# Nanobody edits against a bacterial nuclease domain

The target is a bacterial Phage-Barnase-EndoU-ColicinE5/D-RelE like nuclease 2 domain-containing protein.

Target sequence: MAFSVNGVPIRLTRERWFHIVENHDELAGRYDDVLSTIENPDLILQGYGGALLAVRGMGRLRYLVVVYKELSSDDGFVLSAYFTRKIDRRKAIWKRSS

Starting nanobody (VHH): QVQLVESGGGSVQAGGSLRLSCAASGTTLRRKDVGWFRQAPGKEREGVAALFYVVDSTYYADSVKGRFTVSLDNAKNTVYLQMNSLKPEDTALYYCAAILEPGGLGLEPDDFDYWGQGTQVTVSA

Computed backbone of the complex, before any changes:
């Protein structure tokens, strides 16, 4: 479990984690990176359907993206995660303070 | 060279059904984000439905929820849009579009890299 930048507890169950890795095998062994990206992102993007995308740079124009939802102030969950080289910064709704 | 080719458009009475197809070549659609857009005369192109591979989920515009279904046939490298209970307001040129490198969960035209030429759907009252 990780707390979002809004202080919302974000659940990542082992069942959900196994399904994520089945679809994105490059994430094997990165459970803690996923949780830390929720807690300390570089930026957060607005996605469709109320989804939030926590983004952390991994060097060489590679980004770890964690897709999650905040259902209430007291509950949220991880929907998916993946690596990408492409980030649409026009959708940023939160950025780390420098 | 990526190409997307739509088919299955035509004329139908209100309440009817059509199934659109979008065959891809030069890439596989498996593990890609794929969407359907439409443009009515005098209006901007709008997102209708998408398969978002990155979250293993589908999206539908509110105006088509419950009536349209998007699906992918990996063996034929083809995405479909099943359109049921069609209304005159669904009349438009329908486009298939794809993203090869995911960048976000958006359904705006500038979120998509590759486009078909479109297939016309006309729904009469």
């Amino acid at each position: 479990m990780a707390f979002s930048v809004n202080g919302v507890p974000i659940r990542l169950t082992r069942e959900r984690w196994f399904h994520i890795v089945e679809n994105h095998d490059e994430l094997a062994g990165r459970y803690d990176d996923v949780l830390s990206t929720i807690e300390n992102p570089d930026l957060i993007l607005q996605g469709y359907g109320g989804a939030l995308l926590a983004v952390r740079g991994m060097g060489r124009l590679r980004y770890l993206v964690v897709v999650y939802k905040e259902l209430s102030s007291d509950d949220g969950f991880v929907l998916s995660a993946y690596f990408t080289r492409k980030i649409d910064r026009r959708k940023a709704i939160w950025k780390r303070s420098s | 060279q990526v190409q997307l080719v739509e088919s299955g458009g035509g004329s139908v009475q209100a309440g009817g059904s059509l199934r659109l197809s979008c065959a891809a070549s030069g890439t596989t659609l498996r593990r890609k984000d794929v969407g359907w857009f439409r443009q009515a005369p005098g209006k901007e192109r709008e997102g209708v439905a998408a398969l978002f591979y990155v979250v293993d989920s589908t999206y539908y515009a509110d105006s088509v929820k419950g009536r349209f279904t998007v699906s992918l046939d990996n063996a034929k490298n083809t995405v479909y849009l099943q359109m049921n209970s069609l209304k005159p307001e669904d009349t438009a040129l329908y486009y298939c579009a794809a993203i090869l490198e995911p960048g976000g969960l958006g359904l705006e035209p500038d979120d998509f890299d590759y486009w078909g030429q479109g297939t016309q759907v006309t729904v009469s009252a």

Numbering is sequential along each chain, not by an antibody scheme. The binder's CDR2 and CDR3 meet target strands bearing Tyr48, Val67, Ser80 and Tyr82. CDR2 also reaches the target's Asn23 and His24, while acidic CDR3 residues face its basic Arg85, Lys86, Arg90 and Lys91.

All structures and binding effects here are computed, not measured. Each round edits the binder and compares the result with the working design, the best so far.

## Round 1: P102G

The P102G variant is predicted to bind about as well as the starting design. In CDR3, Pro102 packs against target Tyr82 and forms a backbone hydrogen bond to Thr84, whereas glycine only grazes Tyr82. The binder's Gly103 gains a backbone bond to Tyr82, which may compensate, and contacts also shift around CDR1 and CDR2. The edit is not kept.

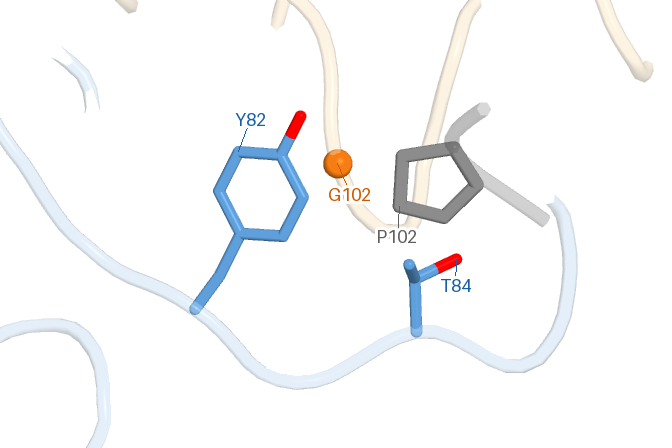
P102G beside target Tyr82 and Thr84, with the old side chain gray, the new one orange and target residues blue. Throughout, dashed lines are the polar contacts of just the one model drawn; only those that persist from model to model count as bonds in the text.

## Round 2: V55D

With V55D, the complex is predicted to be less stable. Val55 in CDR2 rests on target Val67, and the aspartate variant has no reliable docked position. A charge is probably costly against this nonpolar surface. Valine stays.

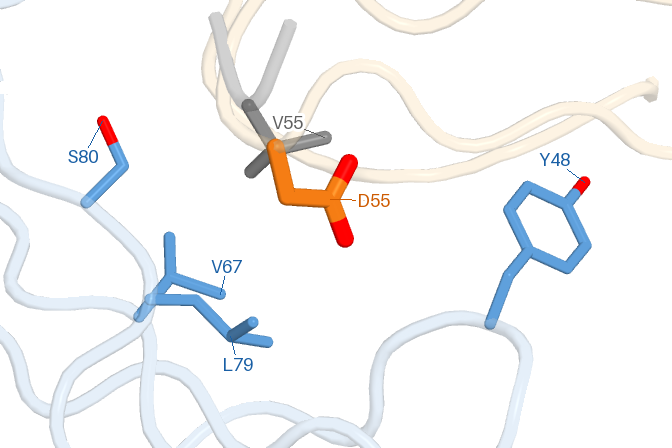
V55D with target Tyr48, Val67, Leu79 and Ser80.

## Round 3: E101Y

Predicted affinity for the E101Y variant goes down. Glu101 in CDR3 hydrogen-bonds to target Thr84 and the Arg85 backbone, forms a salt bridge with Arg85 and lies against Lys86. The variant cannot be placed confidently, perhaps because tyrosine offers these basic residues no opposite charge. Glutamate stays.

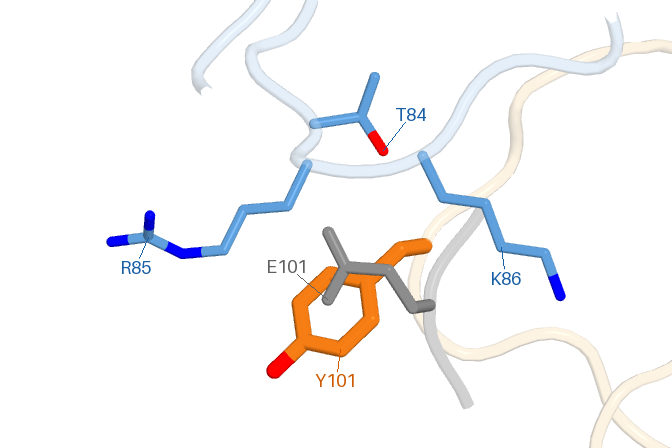
E101Y with target Thr84, Arg85 and Lys86.

## Round 4: D110N

The D110N variant is expected to bind about as avidly as the working design. In CDR3, the salt bridge from Asp110 to target Arg90 gives way to a backbone hydrogen bond with the same residue, so this charge pair seems dispensable. The edit is not adopted.

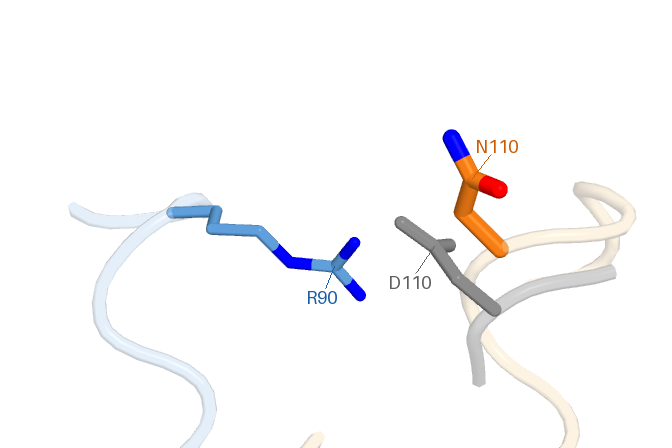
D110N beside target Arg90.

## Round 5: F52S and D111P

Assuming the binder acquires F52S and D111P, the modelled complex is far less stable. Phe52 in CDR2 only brushes target Tyr48. Asp111 in CDR3 pairs with target Arg90 and Lys91, despite the like charge of Asp88 nearby. No dependable binding geometry emerges for the variant. Proline removes a charge and constrains the backbone, while serine removes an aromatic ring; either could be responsible. Both are dropped.

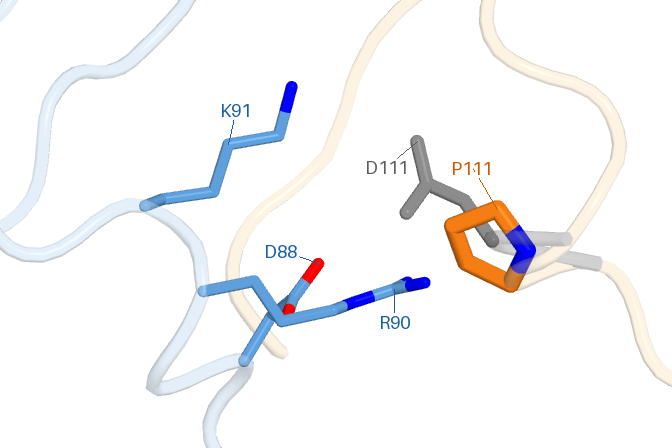
D111P with target Asp88, Arg90 and Lys91.

## Round 6: G103E and D110M

Predicted affinity falls sharply with G103E and D110M, and the docking becomes uncertain. Gly103 in CDR3 lightly touches target Leu45, Lys86, Ile87 and Asp88, so glutamate may be crowded or repelled by Asp88. Methionine cannot keep the salt bridge to Arg90, though round 4 suggests that loss alone is tolerable. The two effects are not separated, and neither edit is kept.

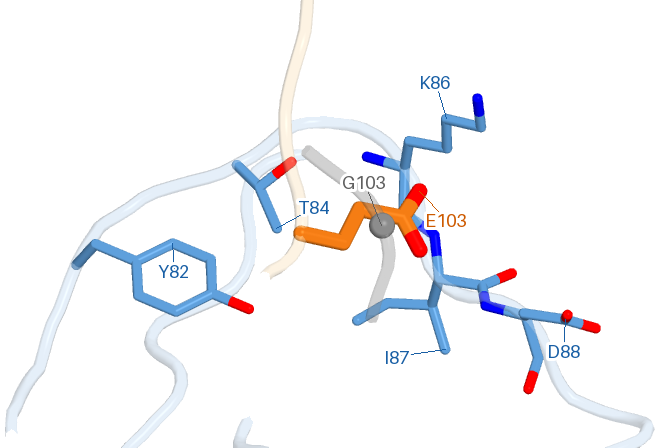
G103E, with the variant laid onto the earlier design's pose, near target Tyr82, Thr84, Lys86, Ile87 and Asp88.

## Round 7: L105V

The L105V variant is predicted to bind less avidly than the working design. Leu105 in CDR3 packs against target Tyr48, and their backbones share a hydrogen bond. With valine, the binder's placement is unresolved. A shorter side chain, branched next to the backbone, may fit this strand poorly. Leucine stays.

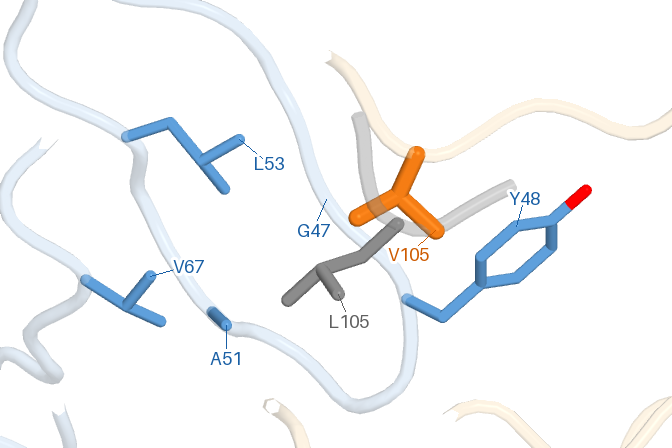
L105V with target Gly47, Tyr48, Ala51, Leu53 and Val67.

## Round 8: L105T and G106S

With L105T and G106S together, the complex is expected to be much less stable, and no convincing arrangement is found. Threonine has valine's shape but is polar, so it plausibly replaces Leu105 poorly against target Tyr48. Gly106 only skims target Lys91, and serine might restrict the CDR3 turn. Each edit's share is unknown, and both are discarded.

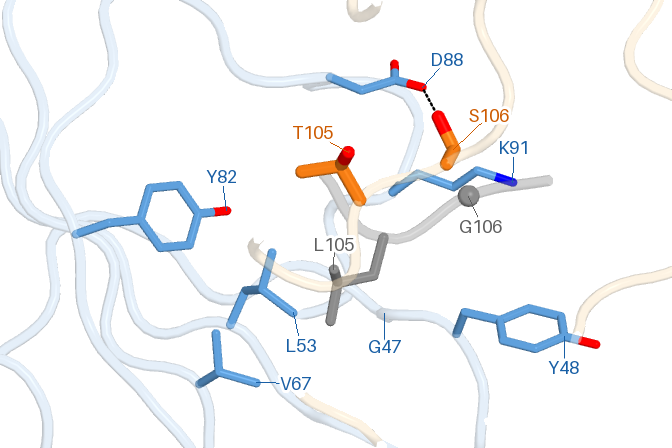
L105T and G106S with target Gly47, Tyr48, Leu53, Val67, Tyr82, Asp88 and Lys91.

## Round 9: D113E

Predicted affinity for the D113E variant stays about the same. Either acid at this CDR3 position forms a salt bridge with target Lys86, whose flexible side chain probably accommodates the extra length. The working design keeps aspartate.

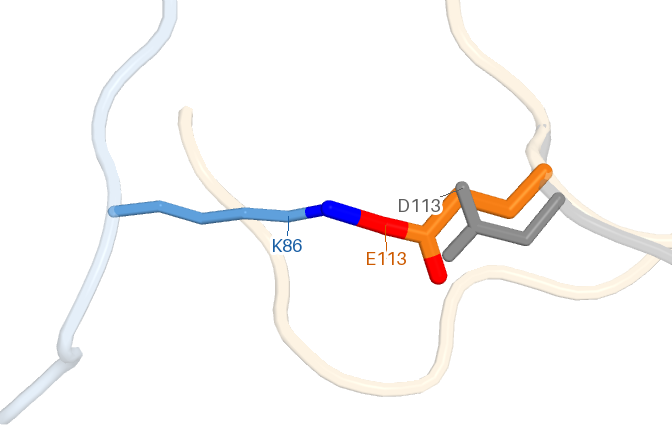
D113E beside target Lys86.

## Round 10: E101L

The E101L variant is predicted to bind less tightly than the working design. Leucine can reproduce neither glutamate's side-chain hydrogen bonding nor its salt bridge to target Arg85. As with tyrosine, the pose is uncertain, which points to a preference for an acid here. The edit is dropped.

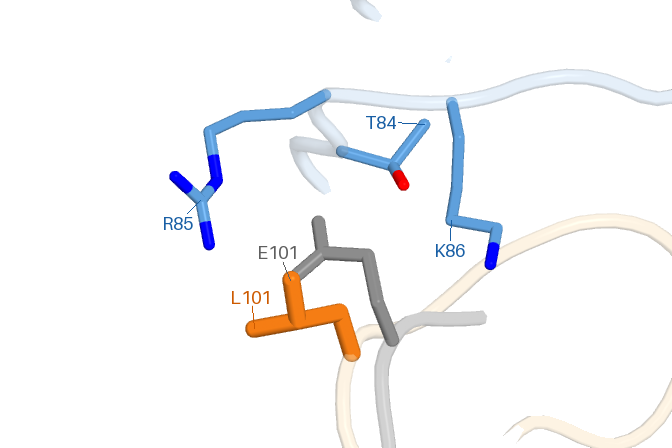
E101L with target Thr84, Arg85 and Lys86.

## Round 11: V55I

Once the binder acquires V55I, the complex is predicted to be more stable. Isoleucine keeps valine's contact with target Val67 and also reaches Ser80. Taken with the aspartate result, this suggests a nonpolar spot with room for another carbon. V55I joins the working design.

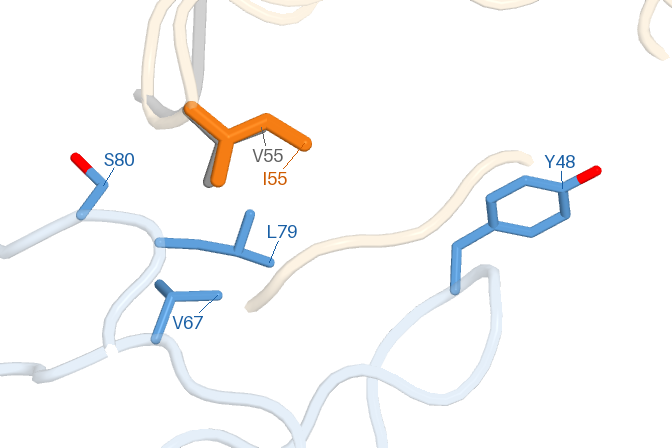
V55I with target Tyr48, Val67, Leu79 and Ser80.

## Round 12: G104I

Predicted affinity for the G104I variant drops. Gly104 in CDR3 grazes target Leu45, Leu53 and Tyr82, while isoleucine leans on Lys86. The binder's Gly103 gains a backbone bond to Tyr82 and its Leu105 meets Val67. However, Pro102 loses its hold on Tyr82 and Thr84, and Gly103 its backbone bond with Asp88. The added bulk appears to rearrange the loop at a net cost in this design. Glycine stays.

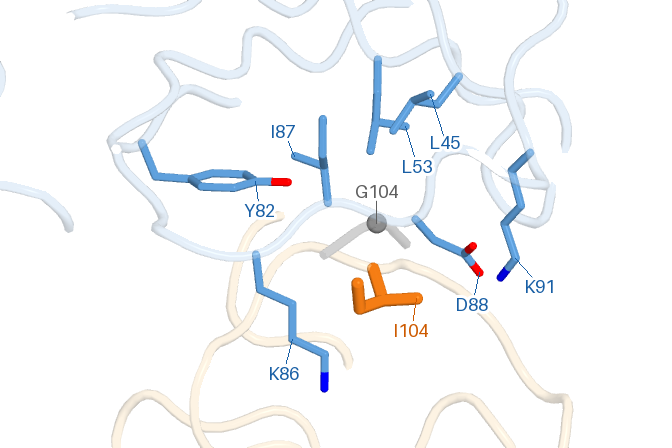
G104I with target Leu45, Leu53, Tyr82, Lys86, Ile87, Asp88 and Lys91.

## Round 13: Y59M and L100E

The variant with Y59M and L100E is predicted to bind more avidly than the working design. In CDR2, methionine packs against target Tyr48, as tyrosine does. Position 100 in CDR3 makes no lasting target contact with either side chain.

Elsewhere, the binder gains backbone hydrogen bonds from framework Ala61 to Tyr48 and from Gly104 to Tyr82, and Leu105 settles against Val67. Its Tyr53 loses a bond to Asn23 and packing on His24, and Glu101 loses its bond to the Arg85 backbone. Closer seating on the strands may explain the gain, but neither edit can be credited alone. Both are carried forward.

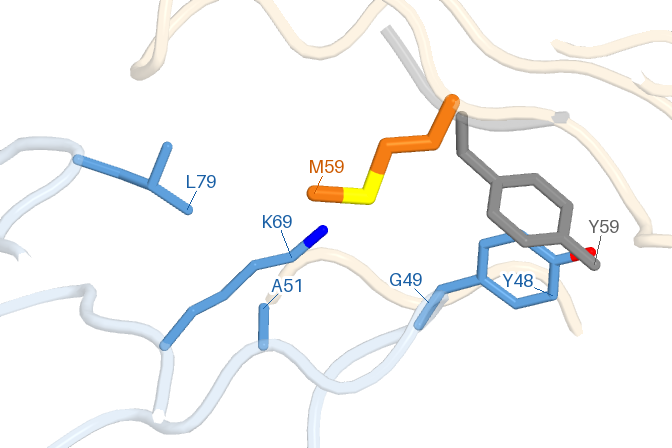
Y59M, with the old binder laid onto the new pose, near target Tyr48, Gly49, Ala51, Lys69 and Leu79.

## Round 14: G104I on the updated design

With G104I in this background, the modelled complex is about as stable as before. Glycine's backbone bond to target Tyr82 gives way to glancing contacts with Leu53, Lys86, Asp88 and Lys91. The contrast with round 12 suggests that the cost of bulk depends on how the loop is seated. The edit is not taken up.

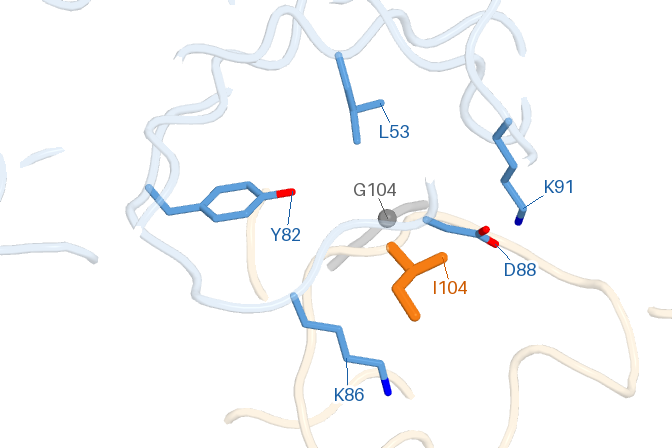
G104I with target Leu53, Tyr82, Lys86, Asp88 and Lys91.

## Round 15: F52L and E101I

Predicted affinity drops steeply with F52L and E101I, and the variant has no trustworthy pose. The binder's Phe52 now packs against target Tyr48, a ring contact that leucine may not match. Glu101 only brushes target Lys86 in this design, though its removal again accompanies a setback. The cause cannot be assigned to either edit, and neither is kept.

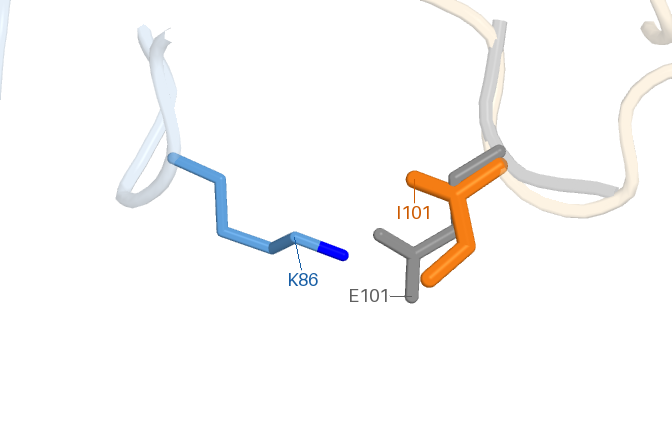
E101I, with the variant laid onto the earlier design's pose, beside target Lys86.

## Round 16: R31K

The R31K variant is expected to bind more tightly than the working design. This CDR1 swap preserves the positive charge, and neither residue touches the target consistently, so the contacts do not explain the gain. R31K is carried forward.

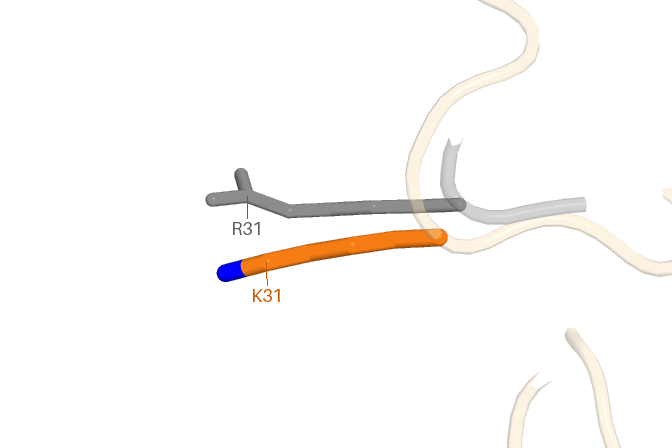
R31K, with no target residue close enough to be drawn.

## Round 17: Y53W

With Y53W, the complex is predicted to be less stable. Tyr53 in CDR2 now only grazes target Asn23, whereas tryptophan packs against His24. The added contact does not account for the decline, though the larger ring may be awkward to accommodate. Tyrosine stays.

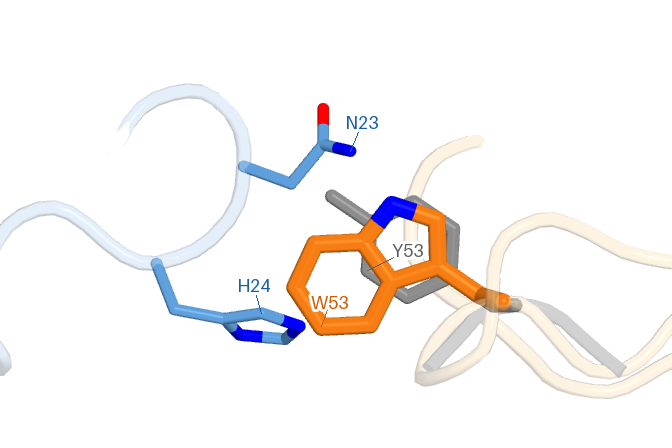
Y53W with target Asn23 and His24.

## The resulting design

The best design carries R31K, V55I, Y59M and L100E. It is predicted to bind far better than the start, with moderate confidence in the modelled interface.

Final sequence: QVQLVESGGGSVQAGGSLRLSCAASGTTLRKKDVGWFRQAPGKEREGVAALFYVIDSTMYADSVKGRFTVSLDNAKNTVYLQMNSLKPEDTALYYCAAIEEPGGLGLEPDDFDYWGQGTQVTVSA

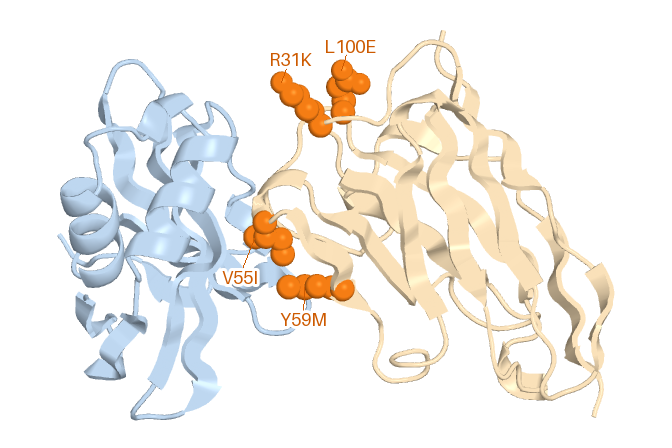
The whole final complex, with the target pale blue, the binder pale orange and side chains that differ from the start as orange spheres.

## What this target wants

The predictions favor nonpolar packing on the target's strands. Binder Phe52, Met59 and Leu107 gather on Tyr48, Ile55 covers Val67 and Ser80, Leu105 also meets Val67, and Val54 rests on His24 and Tyr82. Isoleucine is preferred at 55 and leucine at 105. Backbone hydrogen bonds support this packing: binder Ala61 and Leu105 to Tyr48, Val54 to His24 and Ser80, and Gly104 to Tyr82.

At the basic edge, the predictions favor an acid at binder position 101, which finally pairs with target Lys86. Binder Asp111 pairs with Lys91, though it is never tested alone. Conservative swaps at 110 and 113 make little difference, and lysine is favored at 31 for reasons the contacts do not reveal.

The predictions argue against aspartate at 55, aromatic or aliphatic replacements at 101, shorter branched residues at 105 and tryptophan at 53. Isoleucine at 104 is neutral at best. Changes at 52, 103, 106 and 111 warrant caution, although their large predicted losses all come from paired edits.